Researcher: A loop histidine sits among glutamates and hydrophobic side chains at this site on the target, a glutathione S-transferase from Nocardioidaceae. The binder is a nanobody, numbered sequentially along its chain.

Target: MGEDQRVRIFHIATLADWTDAQASGAYTTSTRGVTLEEEGYLHASRADQWEGVRAAFYADVTEPLVLLEIETDLLDVPVVEERPAPDVTETFPHVYGALDPAAVVTVTPL

Starting nanobody: EVQLVESGGGLVQAGGSLRLSCVASGIPLLSLNVAWYRQPPGNERDWVATITLGLEYYADSVKGRFTVSRDNAKNTLYLQMNSLEPEDTATYYCWDKRRGIWGQGTLVTVSS

How do they meet?

Modeller: All structures and binding effects here are predictions, with no binder made or tested. In CDR2, the binder's L53 rests against that histidine, H43, and target T31, V53 and F57. Binder L55 covers target A56 and F92, while Y57 lies along target P84, A85 and V88 and hydrogen-bonds to E90. CDR1's L30 touches target F57, framework W47 meets target A85 and P86, and CDR3's R98 reaches target E38 and E39.

Researcher: What does R98V do in the first round?

Modeller: It ranks far worse than the start. The arginine hydrogen-bonds to the backbone of target E37 and E38, which a valine side chain cannot do. The variant has no reliable pose, so the loss of that anchor is only a likely explanation.

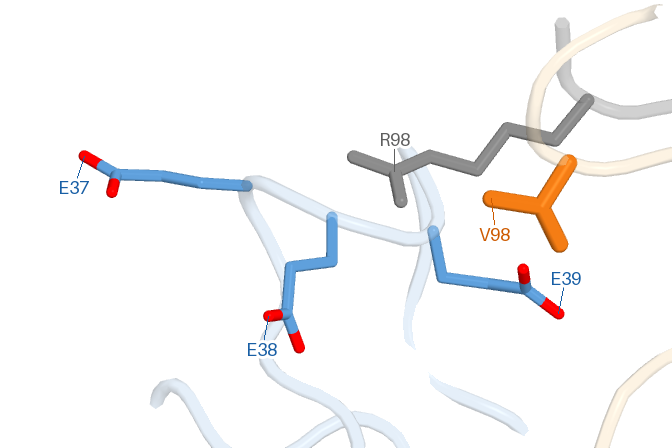
R98V overlaid on the earlier pose near target E37, E38 and E39, with the old side chain gray, the new one orange and target residues blue. Each close-up shows one of several predicted models, with close polar atoms joined by dashes; the text goes by what most predictions agree on, which may be fewer bonds.

Researcher: What about L30M+N33Q+L55F?

Modeller: A much weaker binder is expected. In CDR1, residue 30 leaves target F57 for R32, and residue 33 stays marginal. CDR2's residue 55 trades target A56 and F92 for G52 and V53. Displacing both hydrophobic contacts may be costly, but no single substitution can be blamed.

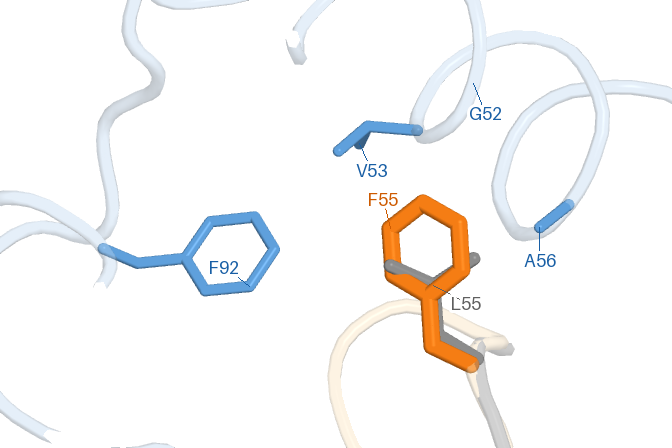
L55F with target G52, V53, A56 and F92.

Researcher: And P28R, in CDR1?

Modeller: It ranks better and becomes the running best. Proline has no lasting contact with the target, whereas arginine forms a salt bridge with target E38 and a hydrogen bond to the G33 backbone. Those bonds may help, as may freeing the loop from proline's constraint.

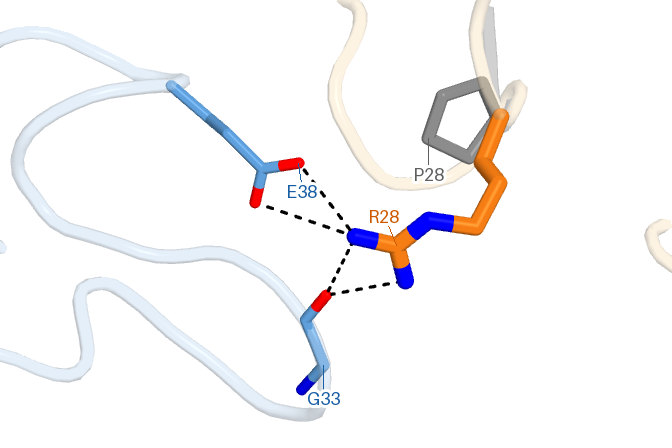
P28R with target G33 and E38.

Researcher: How does R28K+S31T+T52I compare with that?

Modeller: It ranks about the same and is not kept. Lysine retains the charge but loses both of the arginine's bonds. Meanwhile, binder T31 settles against target V34, I52 meets target H43, and L30 gains target G33 and V34. Gains and losses might cancel, or each might be small.

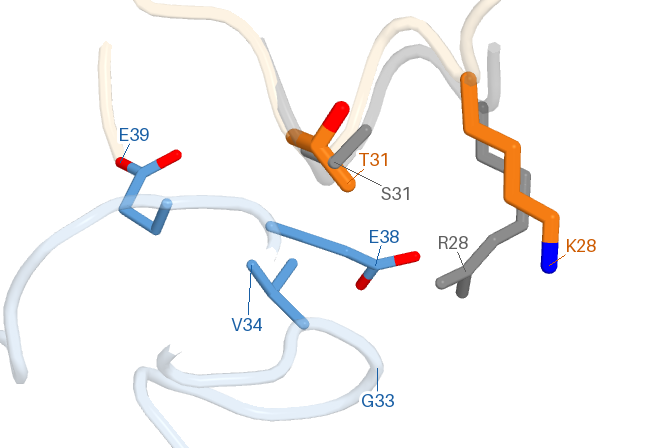
S31T and R28K with target G33, V34, E38 and E39.

Researcher: What happens with L53F+L55M+Y57N?

Modeller: The design ranks far worse than the running best, and its placement is too uncertain to assign contacts. These substitutions alter CDR2's main hydrophobic surface all at once. Asparagine also lacks the ring that lies along target P84, A85 and V88, though its share of the loss is unknown.

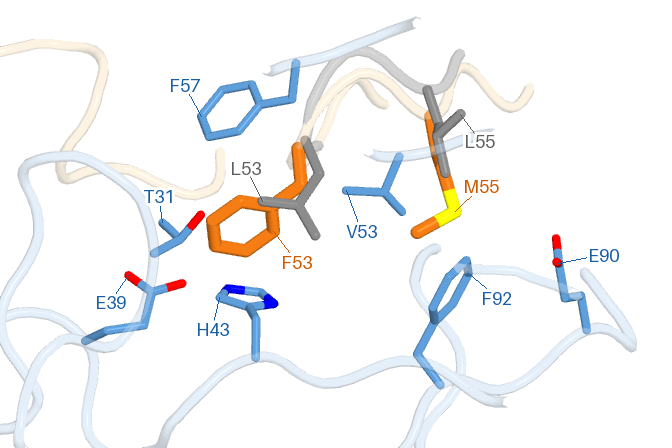
L53F and L55M overlaid on the earlier pose, near target H43, V53, F57 and F92.

Researcher: What does R98V do with R28 present?

Modeller: It is expected to be a weaker binder than the running best. Valine keeps a contact with target E39 but gives up the arginine's hydrogen bonds to the E38 and E39 backbone. In this setting, a small nonpolar contact seems not to replace them.

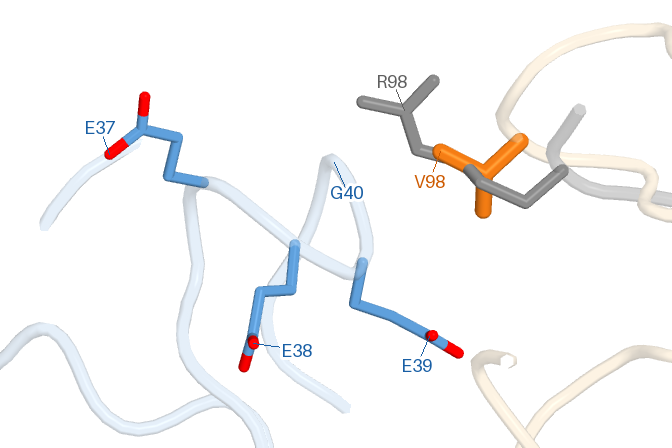
R98V with target E37, E38, E39 and G40.

Researcher: And L30I+Y57E+R98K?

Modeller: That ranks far worse, with no dependable pose. The original residues touch three parts of the target: F57, the loop from P84 to E90, and the E38 and E39 pair. A glutamate at binder position 57 could repel target E90, but this round cannot isolate that effect.

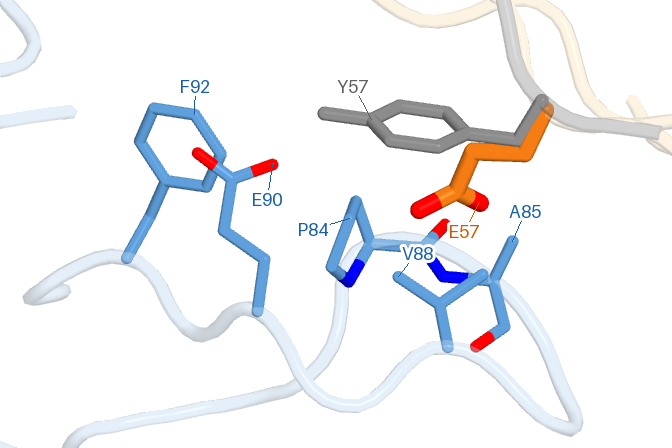
Y57E overlaid on the earlier pose, near target P84, A85, V88 and E90.

Researcher: What comes of G54A, in CDR2?

Modeller: The prediction is a much weaker binder. Glycine only grazes target A56 and F57, and alanine adds just a glancing contact with V53. Binder L55 loses target A56, while W47 picks up D87. These small shifts hardly explain the drop; the loop may need a backbone shape that glycine adopts most easily.

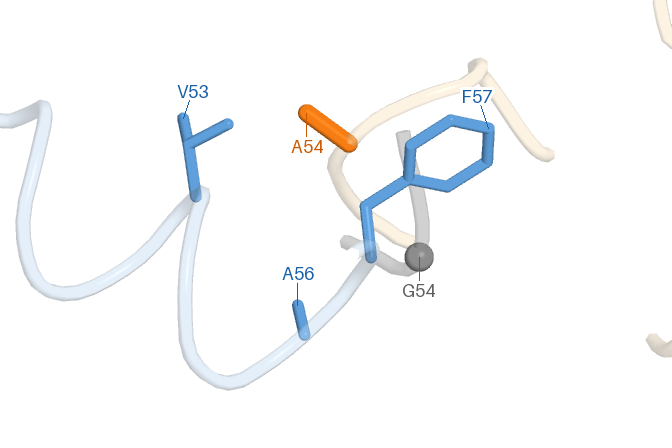
G54A with target V53, A56 and F57.

Researcher: How does L53W fare?

Modeller: It ranks worse. Tryptophan keeps target H43, V53 and F57, adds A44 and F92, and hydrogen-bonds to T31. Binder L30 also gains target V34, but Y57 loses its hydrogen bond to target E90. The larger ring may make its extra contacts at the expense of the surrounding fit.

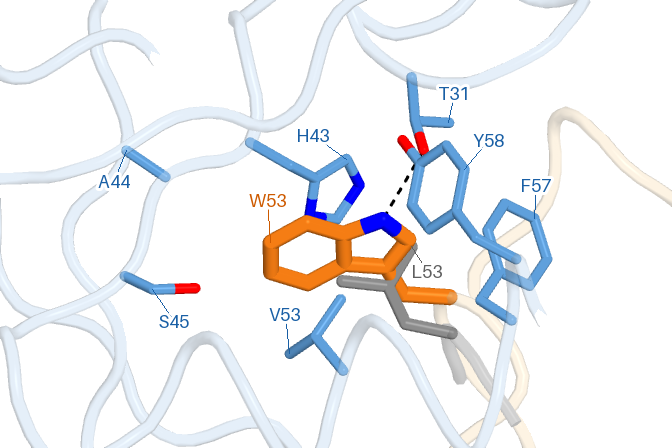
L53W with target T31, H43, A44, V53 and F57.

Researcher: And L53D at the same position?

Modeller: Here too a weaker binder is expected. Aspartate hydrogen-bonds to target T31 and stays against H43, but loses V53 and F57. Again binder L30 gains target V34 and Y57 loses its bond to E90. A short, charged side chain probably suits this partly hydrophobic spot poorly.

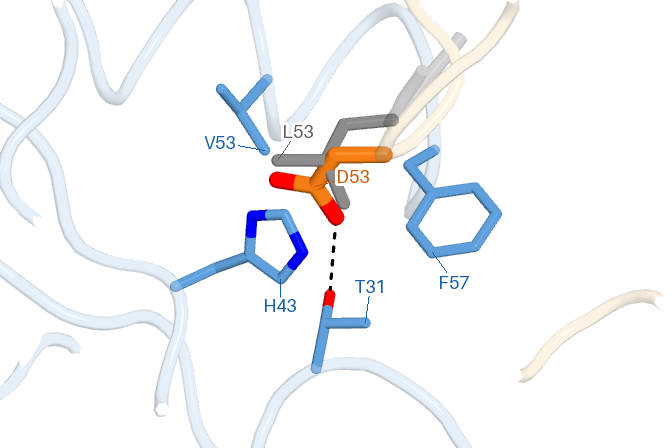
L53D with target T31, H43, V53 and F57.

Researcher: What about T52P, one residue earlier?

Modeller: The variant ranks worse. Threonine only brushes target H43 and P84, and proline keeps just the faint P84 contact. So little is lost that the contacts leave the result unexplained, although proline could strain the CDR2 backbone.

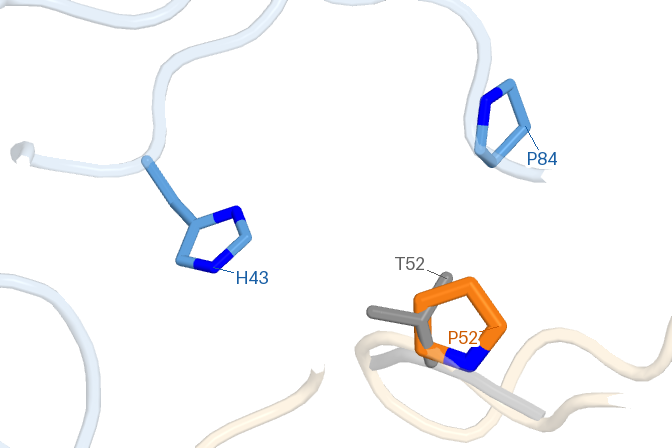
T52P with target H43 and P84.

Researcher: And T52Y?

Modeller: This is expected to be a stronger binder, and it joins P28R in the running best. Tyrosine lies against target H43, P84 and F92 and hydrogen-bonds to both H43 and H94, although binder L53 loses target T31. A ring tipped with a hydroxyl appears to fill space that threonine leaves open while reaching the histidines.

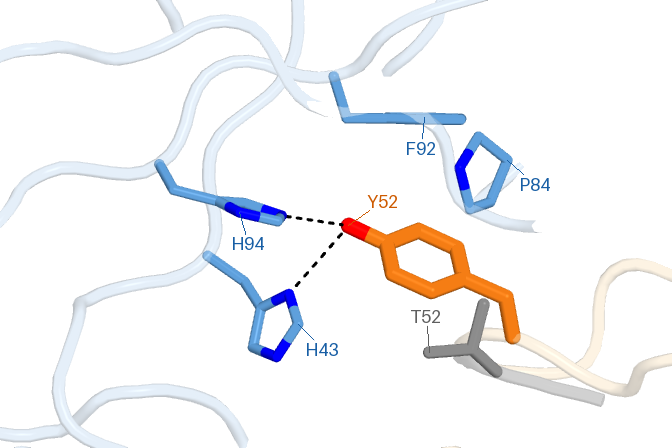
T52Y with target H43, P84, F92 and H94.

Researcher: Where does T50Y+G54N+R98Y land?

Modeller: It ranks far worse than the new running best. In CDR2, Y50 adds target P84 to its A85 contact, and N54 fits against target A56 and F57, bonding to the A56 backbone. Binder Y98 touches target E39 and G40 without the arginine's hydrogen bonds. Losing those bonds or the glycine could outweigh the gains, but the effects are entangled.

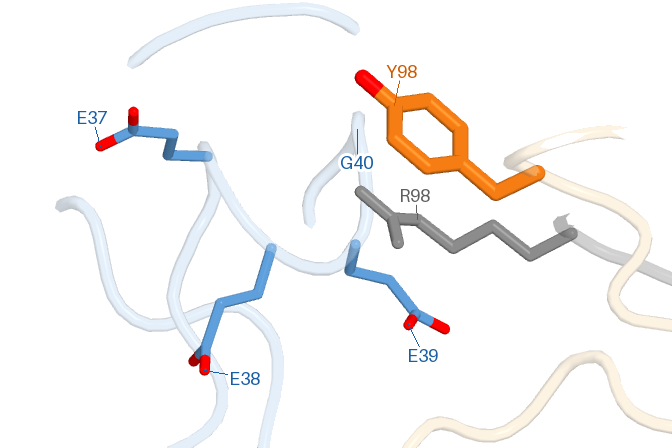
R98Y with target E37, E38, E39 and G40.

Researcher: What about S31T+Y57H+R98Y?

Modeller: A much weaker binder is expected. Binder T31 extends from target V34 to target T31 and F57, and Y98 now does hydrogen-bond to the target backbone, at E37 and E38. Binder H57 keeps target P84 and V88 but loses A85 and the E90 bond. That makes the shorter ring a suspect, though an unconfirmed one.

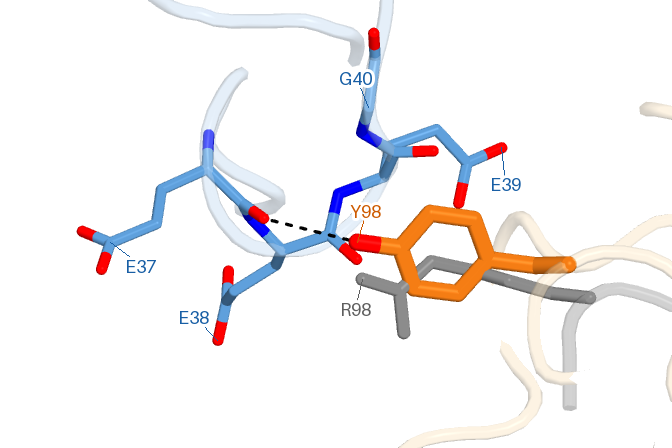
R98Y alongside target E37, E38, E39 and G40.

Researcher: What does L53F do alone?

Modeller: It ranks worse. Phenylalanine holds target H43 and F57 and gains T31 and E39, but loses V53. Taken with tryptophan and aspartate, this suggests that leucine's size and branched shape matter along with its hydrophobicity.

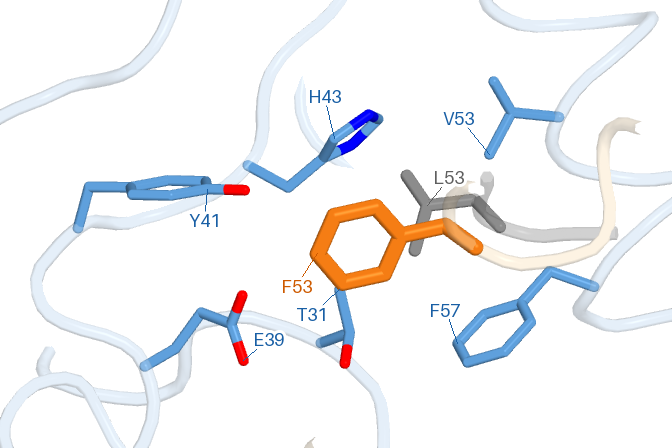
L53F with target T31, E39, H43, V53 and F57.

Researcher: And R28S?

Modeller: The ranking is essentially unchanged, and R28 stays. Serine loses the salt bridge to target E38 and the bond to G33, while binder L32 gains target V34. The arginine's bonds therefore look dispensable here, and the earlier gain may owe something to removing proline.

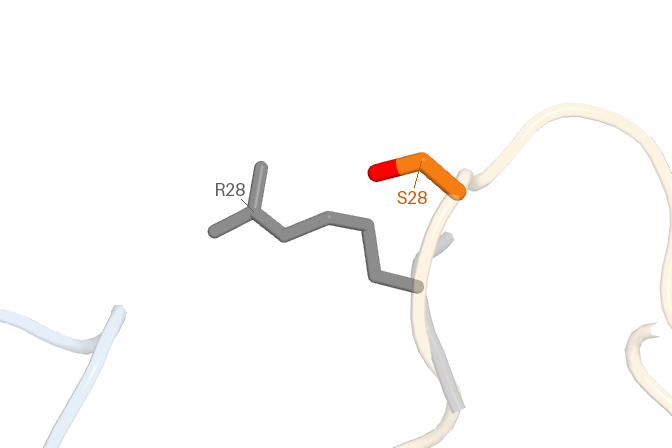
R28S with the earlier binder overlaid on the new pose and no target residue near enough to draw.

Researcher: How does L29R+L32E+R98V fare?

Modeller: It ranks better and becomes the running best. Neither CDR1 leucine has a persistent target contact, but R29 lies against target V34, and E32 meets target E39 and F57, hydrogen-bonding to E39 through its own backbone. Binder V98 gives up the arginine's hydrogen bonds and sits against target E39 and Y41. Binder Y52 and L53 gain contact with target H94 and T31 respectively, while L30 loses target F57 and Y57 loses A85. Since R98V alone ranks worse in both earlier settings, the new CDR1 contacts may compensate for it, but no substitution can take sole credit.

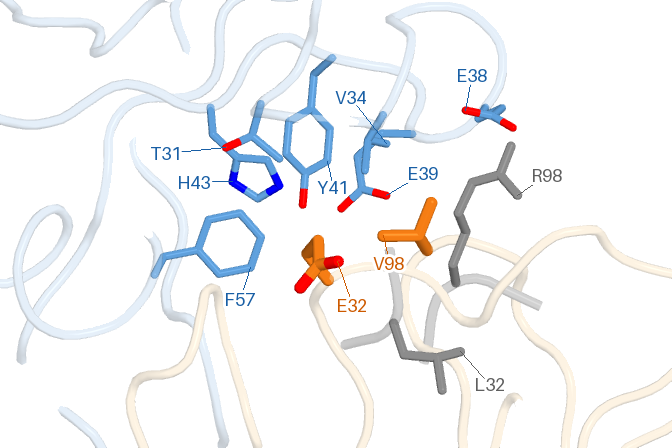
R98V and L32E with target V34, E38, E39, Y41 and F57.

Researcher: Which design is best overall?

Modeller: That one, carrying P28R+L29R+L32E+T52Y+R98V. It ranks far better than the start, and its interface is predicted with confidence.

Final nanobody: EVQLVESGGGLVQAGGSLRLSCVASGIRRLSENVAWYRQPPGNERDWVATIYLGLEYYADSVKGRFTVSRDNAKNTLYLQMNSLEPEDTATYYCWDKVRGIWGQGTLVTVSS

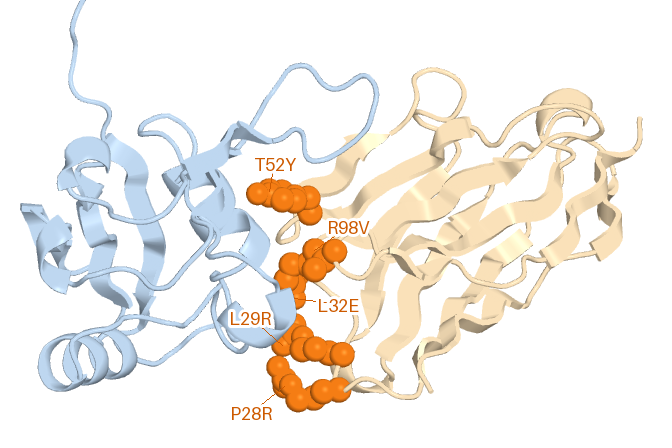
The final complex, with the target pale blue, the binder pale orange and the side chains that differ from the start as orange spheres.

Researcher: What does this target want from a binder?

Modeller: The predictions favor an interface centred on CDR2. They favor tyrosine at binder position 52 to reach target H43 and H94, leucine at 53 against target H43 and F57, and glycine at 54. The best design also retains L55 against target A56 and F92, and Y57 along target P84 and V88 with a bond to E90, though neither is varied alone. Binder W47 and T50 support these at target A85.

In CDR1, the predictions favor replacing proline at 28, with arginine or serine ranking alike. R29 and E32, reaching target V34, E39 and F57, are favored as a set with V98; without them, arginine is preferred at 98. They disfavor proline at 52, aromatic rings or aspartate at 53, and even alanine at 54, and they show that extra contacts do not reliably mean a better-ranked design.